# Side-chain substitutions in a minibinder against a transport-associated OB domain

An acidic protein surface poses a double problem for a binder. Carboxylates are costly to strip of water unless they receive charged or hydrogen-bonding partners, while the nonpolar side chains among them call for a close fit. The site considered here, on a transport-associated OB type 2 domain-containing protein from Gemmatimonadota, mixes both chemistries across its strands and loops. All structures and effects described are computed, and none rests on a binding measurement.

Target sequence: MGLGARVVERKGRVPRISYRWDPETDILTGAIKGGAKEKEGGGLTGSVELEGADGSFILLDVAGGAIRGVEIVVWPDVRTVASLQQPAGAKEGGVQLPTRRSQPSVAAVEVDTALTIETNVTESVFHVRVGPSRHIQAIRVADSLLIEVDEKSELAGLWLTDVPPFPAEPES

Starting binder, 67 residues: MIDLADMSPEEFAALRAEFLEATGGDSRRANRAFYGYLESRFAGDVDPKDFRDKLLRLKAYRRARRR

Predicted complex (target, then binder):
């Protein structure tokens, strides 16, 4: 049902992630810079499409099993939680998504799952939950990105932090 | 039934502009409402995969033009 995700050790420094808004479409894009060592593990390379029954849609860019990017393309309902803060003490590490063996020529892996998002009042932090609430551990895979993995080694969520404010007008 | 798959980014942008004008111009978290607008406007099923692809293409089209 869910998407496999294994916690792995990271060599080297935690890479950076940059977030950008496209104000015309309201798409939030995060892209990890550097961190070529995260790509050296075997695993999934391509797009992962997280699809909610409510029409919500989140895209993950994956290379060598490592999440390299995230796009929130069609937002689910977003709840504002004034006290929302990322988990304290998340371990630095990596998360590796395993290969899918049955469809080598498919451009995307499709995952039907519940998607919910909470944010703080300034919309600088987004907590994406993937699937039902459950026991998770949070892994810092980039300076402003945490990946949540459950006890069955499946993707359970993402924390996007230090997100810039939504711009008033489109700029280059 | 409308076929978004054959629609140019310019045509899709025009539909989105029409939707935003009709709803007050606020793009924030409006893509599910925009999808519903398209289904209502064209009185038919809109393939959700085509819709999402067009959103991504519109984003890419705008970046390519830098306007």
């Amino acid at each position: 049902m869910g998407l496999g995700a294994r916690v792995v050790e990271r060599k080297g420094r935690v890479p950076r992630i940059s977030y950008r808004w496209d104000p015309e479409t309201d798409i939030l894009t995060g892209a990890i810079k550097g961190g070529a060592k995260e790509k050296e593990g075997g695993g999934l390379t391509g797009s992962v499409e997280l699809e909610g029954a409510d029409g919500s849609f989140i895209l993950l860019d994956v290379a060598g099993g490592a999440i390299r990017g995230v796009e929130i393309v069609v937002w689910p309902d977003v709840r504002t939680v004034a006290s929302l803060q990322q988990p304290a003490g998340a371990k630095e590490g990596g998360v590796q998504l395993p290969t899918r063996r049955s469809q080598p020529s498919v451009a995307a892996v499709e995952v039907d799952t519940a998607l919910t998002i909470e944010t703080n009042v300034t919309e600088s932090v987004f907590h994406v939950r993937v699937g039902p609430s459950r026991h998770i551990q949070a892994i810092r895979v980039a300076d402003s990105l945490l990946i949540e993995v459950d006890e069955k080694s499946e993707l359970a969520g993402l924390w996007l932090t230090d997100v810039p404010p939504f711009p008033a007008e489109p700029e280059s | 039934m409308i076929d978004l798959a054959d629609m140019s980014p310019e045509e899709f942008a025009a539909l989105r502009a029409e939707f935003l004008e009709a709803t007050g111009g606020d793009s924030r978290r409006a893509n599910r409402a925009f999808y519903g607008y398209l289904e209502s406007r064209f009185a038919g099923d809109v393939d959700p995969k085509d819709f999402r692809d067009k959103l991504l293409r519109l984003k890419a089209y705008r970046r390519a033009r830098r306007r």

The binder meets the target mainly through its second and third helices. Each round applies script-chosen substitutions to the incumbent, the best design so far.

## Round 1: F51L, R52H and L58F

In helix 3, binder F51 grazes target V74, R52 lies against target F57 and forms a salt bridge with E51, and L58 rests on target T25. Set against the starting design, the variant is predicted to be a far weaker binder.

It has no reliable placement. Histidine, shorter than arginine and mostly neutral, would probably lose the salt bridge, but any of the substitutions could be responsible.

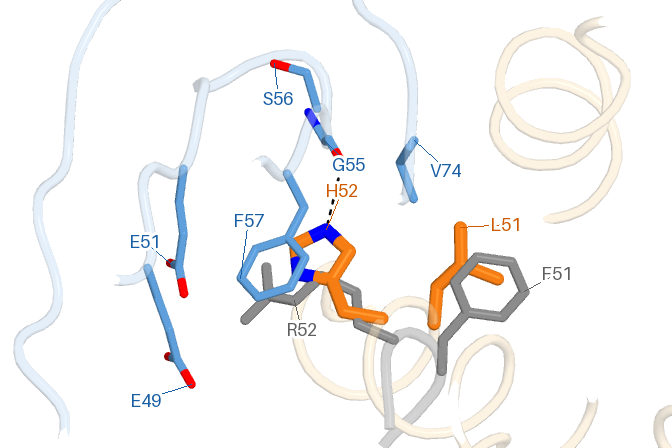
R52H and F51L near target E49, E51, F57 and V74, with old side chains in gray, new ones in orange and target residues in blue. Here and below, any dashes link polar atoms that lie close in one sampled model; the text counts only contacts that most of the models share.

## Round 2: S27T and R32K

In helix 2, binder S27 hydrogen-bonds to the backbone of target P23. Binder R32 pairs with target D54 and D77, contacts V74 and P76, and hydrogen-bonds to the W75 backbone. With both substitutions introduced, predicted affinity rises sharply, and the variant becomes the incumbent.

The binder shifts. T27 now nestles against target T25 and D26, and K32 keeps all of arginine's partners except P76. Binder Y35 gains target F57, while binder R28 leaves target E123 and F166 to lie against D26 and W75. A better overall seating may explain the gain, which cannot be assigned to either substitution alone.

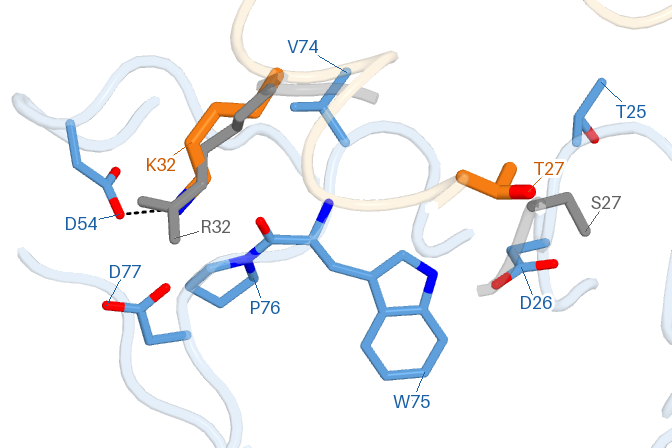
R32K and S27T with target T25, D26, D54, V74, W75 and D77.

## Round 3: Y35F, R52H and L55R

Binder Y35 touches target G55 and F57. In the shifted pose, binder R52 lies across target L59 and V73 and pairs with E71, and binder L55 covers target T25 and I27. These substitutions are expected to weaken binding greatly.

No dependable complex emerges. Plausible costs include the lost salt bridge and a charge forced against target I27.

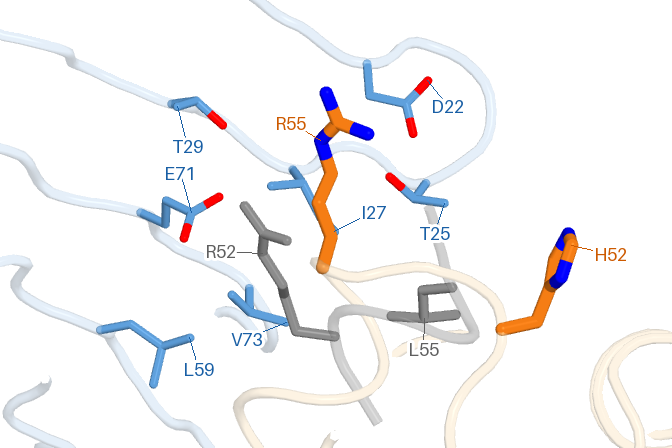
L55R and R52H, laid onto the earlier pose, near target T25, I27, L59, E71 and V73.

## Round 4: N31F, L55V and R62Y

Binder N31 hydrogen-bonds to the backbone of target T25, L55 contacts target T25 and I27, and R62 pairs with target E24. The variant is modelled as a much weaker binder than the incumbent.

It adopts a different pose, with F31 and V55 against target V74 and Y62 against target E24 and T25. These contacts apparently fail to compensate for the polar pairings and the original leucine fit.

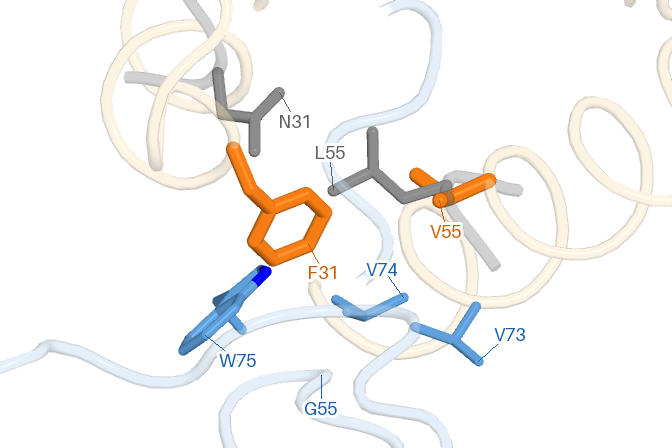
N31F and L55V near target V73, V74 and W75, with the old binder laid onto the new pose.

## Round 5: R28K and K59S

Binder R28 lies against target W75 and forms a salt bridge with D26, while binder K59 pairs with target D22. With these substitutions, computed affinity falls steeply.

The binder moves, so that K28 reaches target E110 and D112 and S59 only brushes target W75. The loss seems tied to this displacement from the original acidic partners.

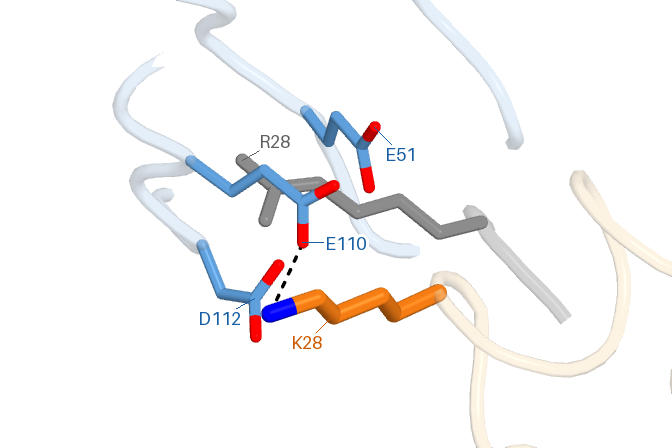
R28K near target E110 and D112, with the old binder laid onto the new pose.

## Round 6: R28A, L55F and R63K

Binder R28 engages target D26 and W75, L55 sits on target T25 and I27, and R63 has no persistent partner. The combination is expected to weaken binding severely.

The model cannot place this variant with confidence. Alanine offers neither charge nor reach, and phenylalanine may crowd the leucine's position.

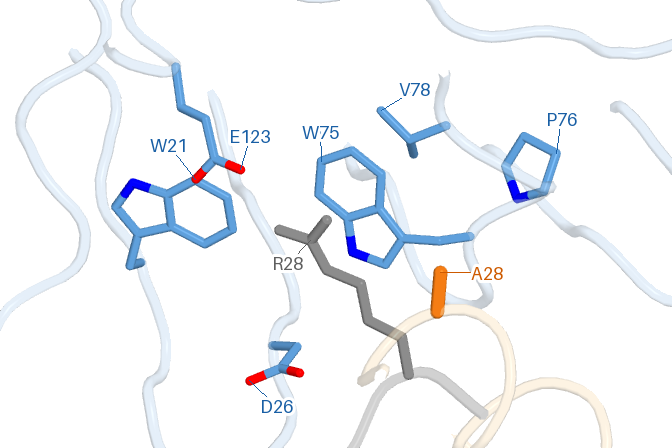
R28A with target W21, D26 and W75.

## Round 7: R28K, A43G and K59S

The substitutions of round 5, at the binder residues facing target D26, W75 and D22, return alongside a change at A43, a binder loop residue with no lasting target contact. The variant is predicted to be a stronger binder and replaces the incumbent.

K28 now retains target D26 and W75, S59 hydrogen-bonds to target D22 and touches E24, and binder Y35 gains target V74. Only A43G separates this variant from that of round 5, yet G43 makes no steady contact either. Glycine may let the loop settle the helices differently, or the predicted pose may simply be sensitive to small changes.

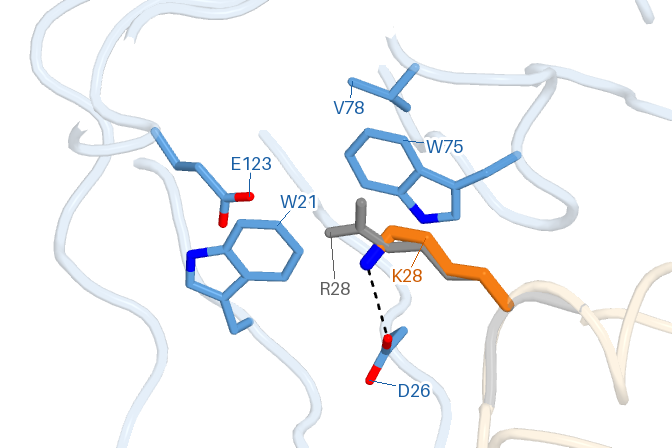
R28K with target D26, W75 and V78.

## Round 8: R16H and R67Q

Binder R16, in helix 1, holds target E24 by a salt bridge and a hydrogen bond to its backbone. The terminal R67 has no regular partner. With both replaced, predicted affinity holds roughly steady, and the incumbent stays.

Neither new residue engages the target, and binder R62 also loses target E24. This loop glutamate therefore seems to contribute little, perhaps because water competes well for it.

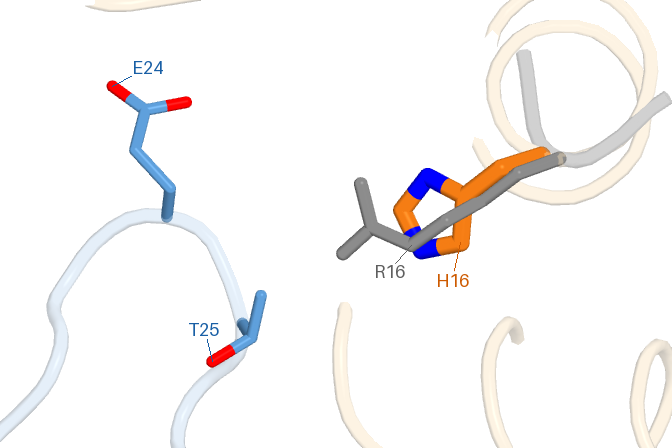
R16H near target E24 and T25.

## Round 9: K32I, S59Y and R62K

Binder K32 bridges target D54 and D77 and contacts V74 and W75, S59 bonds to target D22, and R62 pairs with target E24. The substitutions are expected to weaken binding markedly.

No trustworthy pose results. Isoleucine cannot pair with the aspartates, and tyrosine may be too large at binder position 59.

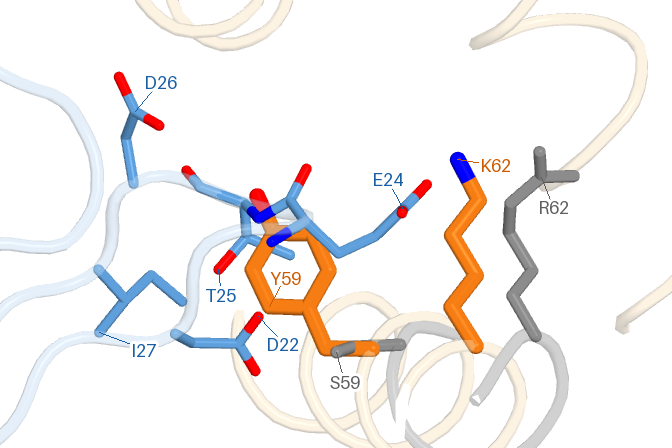
S59Y and R62K, laid onto the earlier pose, near target D22, E24 and T25.

## Round 10: M1P and K49Q

Binder M1 makes no sustained contact, and K49 only skims target S47, E49 and L59. The variant is predicted to bind about as well as the incumbent and is not kept.

Q49 skims the same residues and P1 stays free, suggesting that a positive charge matters little at this edge.

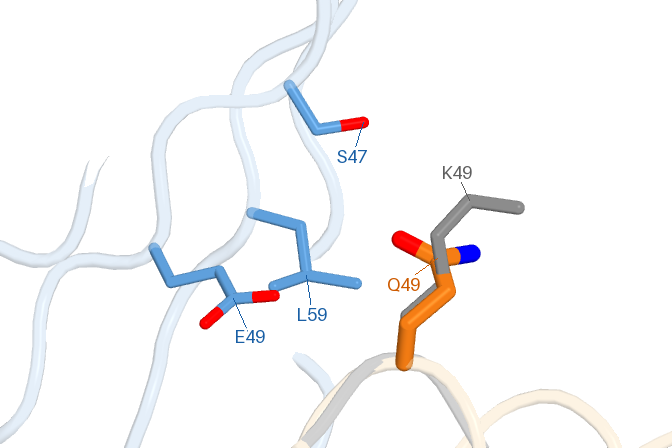
K49Q beside target S47, E49 and L59.

## Round 11: D47E and L55Y

Binder D47, in the loop before helix 3, sits near the like-charged target E49, and L55 covers target T25 and I27. With these substitutions, modelled affinity drops a long way.

The binding mode becomes uncertain. Glutamate preserves the repulsion, while tyrosine adds bulk and a hydroxyl where leucine fitted, and either could hurt.

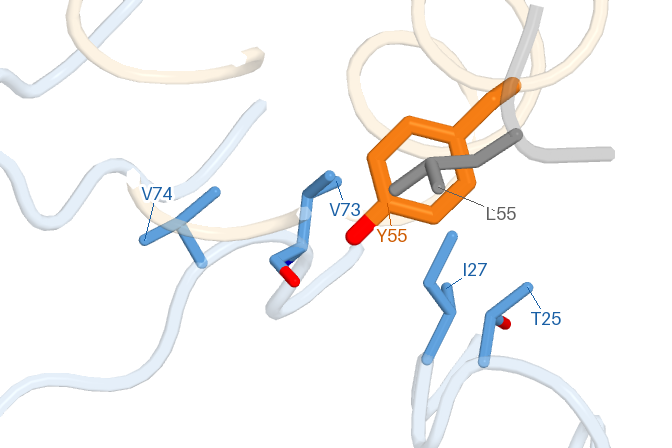
L55Y, laid onto the earlier pose, near target T25, I27, V73 and V74.

## Round 12: D6E and R67Q

Binder D6 and R67 lie in the terminal segments, without stable target contacts. The pair is expected to leave binding about as it is, and the incumbent remains.

The replacements likewise find no partners, consistent with positions outside the interface.

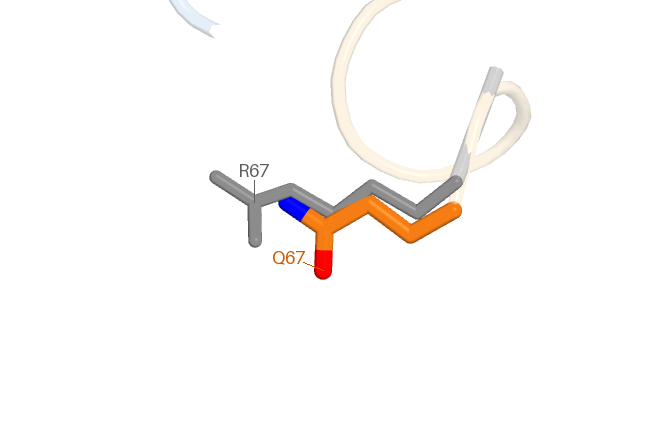
R67Q, with no target residue close enough to be drawn.

## Round 13: D6E and S40E

D6E recurs with a substitution at binder S40, a helix 2 residue also clear of the target. The variant is computed to be a roughly equivalent binder and is set aside.

Neither glutamate engages the target, so added negative charge appears tolerable away from its surface.

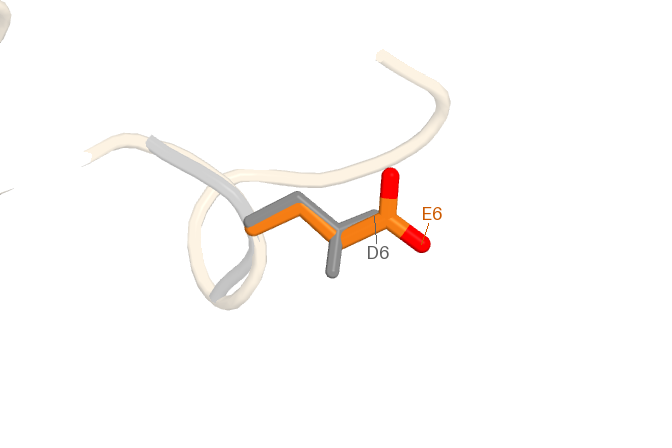
D6E, with no target residue near enough to be shown.

## Round 14: Y35W and D47P

Binder Y35 rests on target F57 and V74, and D47 neighbours target E49. With both changed, predicted affinity falls heavily.

The complex is not credibly placed. Tryptophan may overfill the nonpolar patch, or proline may distort the loop.

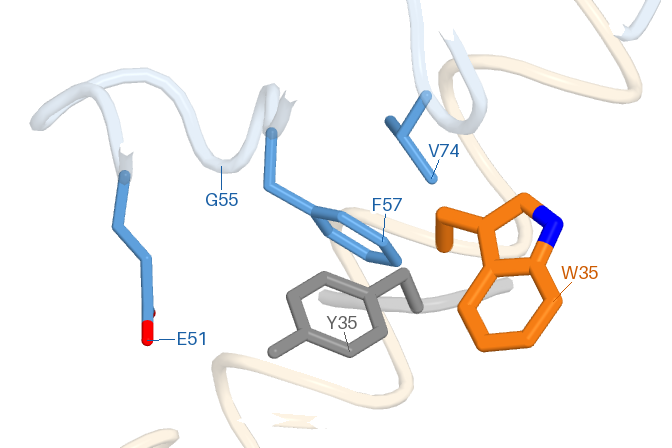
Y35W, laid onto the earlier pose, near target E51, G55, F57 and V74.

## Round 15: N31V, P48I and R63M

Binder N31 bonds to the target T25 backbone, P48 in helix 3 contacts target E49, E51 and F57, and R63 grazes target D22. The substitutions are expected to leave binding essentially unchanged, so the incumbent stands.

V31 lightly touches target T25, V73 and V74, I48 keeps target E49 and F57, and M63 meets target E24. Binder R52 draws against target E71, and binder E39 no longer crowds the like-charged target E51, but binder K32 loses target D77 and binder F51 loses target F57. Gains and losses may cancel, and the N31 hydrogen bond appears dispensable.

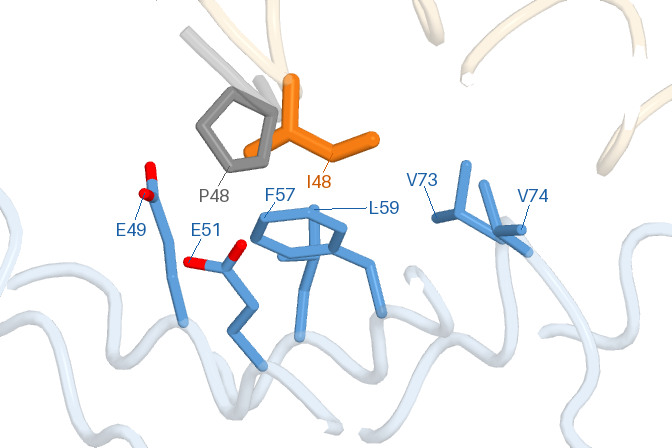
P48I with target E49, E51 and F57.

## Round 16: T27L and K32M

Binder T27 fits against target T25 and D26, and K32 engages target D54, D77, V74 and W75. The variant is predicted to be a far weaker binder than the incumbent.

Its placement is unresolved. Methionine approximates lysine's shape without the charge, which suggests that the charge matters, although leucine might also crowd the target loop.

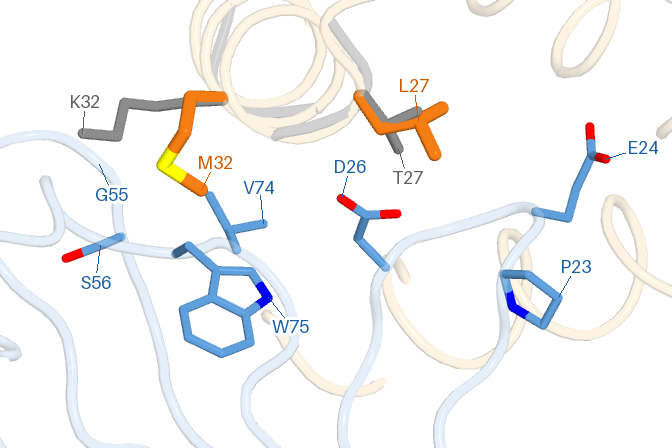
K32M and T27L, laid onto the earlier pose, near target E24, D26, V74 and W75.

## Round 17: D47L and L55I

Binder D47 lies close to target E49, and L55 contacts target T25 and I27. With these substitutions, computed affinity declines sharply.

No convincing pose is found, despite the removal of a repulsive charge. Isoleucine's branching may fit poorly, or the aspartate may stabilize the start of helix 3.

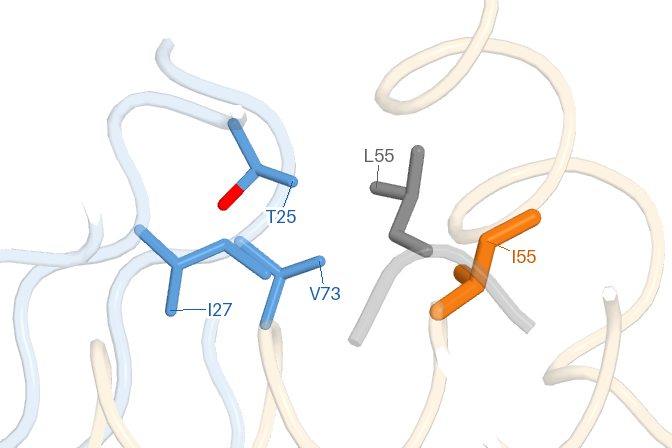
L55I, laid onto the earlier pose, near target T25, I27 and V73.

## Round 18: P48N and K49Q

Binder P48 sits against target E49, E51 and F57, while K49 just reaches target S47, E49 and L59. The pair is expected to weaken binding substantially.

N48 hydrogen-bonds to target E51 and still touches F57, and Q49 bonds to target S47. Because K49Q was tolerated in round 10, P48N is the likelier cause. With isoleucine tolerated in round 15, nonpolar contact at binder position 48 may be worth more than these hydrogen bonds.

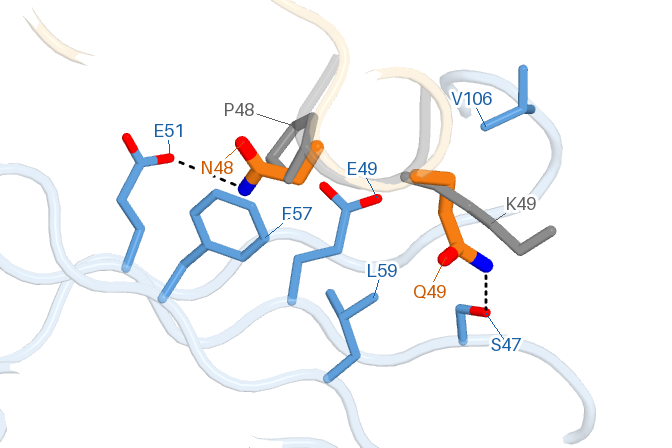
P48N and K49Q with target S47, E49, E51 and F57.

## The resulting design

The best design is that of round 7, carrying S27T, R28K, R32K, A43G and K59S. It is predicted to bind far better than the starting design, with a confidently modelled interface.

Final binder: MIDLADMSPEEFAALRAEFLEATGGDTKRANKAFYGYLESRFGGDVDPKDFRDKLLRLSAYRRARRR

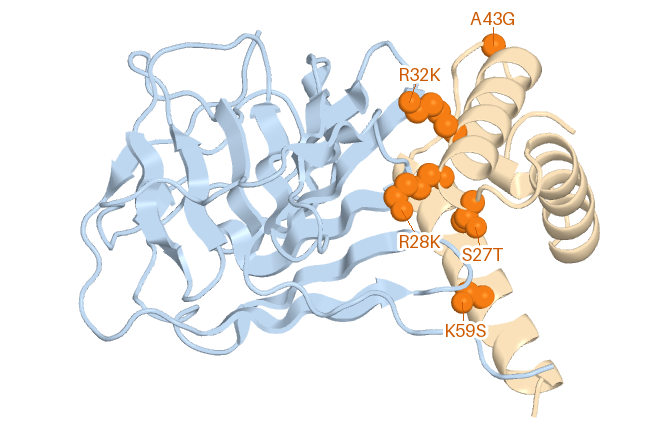
The whole final complex, with the target in pale blue, the binder in pale orange and side chains that differ from the start as orange spheres.

## What the target asks of a binder

The predictions favor long, positively charged side chains at binder position 32, facing target D54 and D77, at 28, facing target D26 and W75, and at 52, facing target E71. The best design uses lysine at the first two and arginine at the third. It places small polar residues at 27 and 59, and its serine at 59 and lysine at 28 are favored only in the company of loop residue G43.

Between the charges, the predictions favor closely fitted nonpolar contact: binder Y35 and F51 over target F57 and V74, proline or isoleucine at 48 beside target F57, and binder L55 over target T25 and I27. Every variant that replaces binder L55, Y35 or D47 fares far worse, although none of these is changed alone.

Changes to avoid, on this computed evidence, are removing the charge at binder positions 28, 32 or 52, reshaping the side chains at 35 and 55, and placing a polar residue at 48. The binder's termini, its positions 40 and 49, and its salt bridges to target E24 appear to allow more freedom.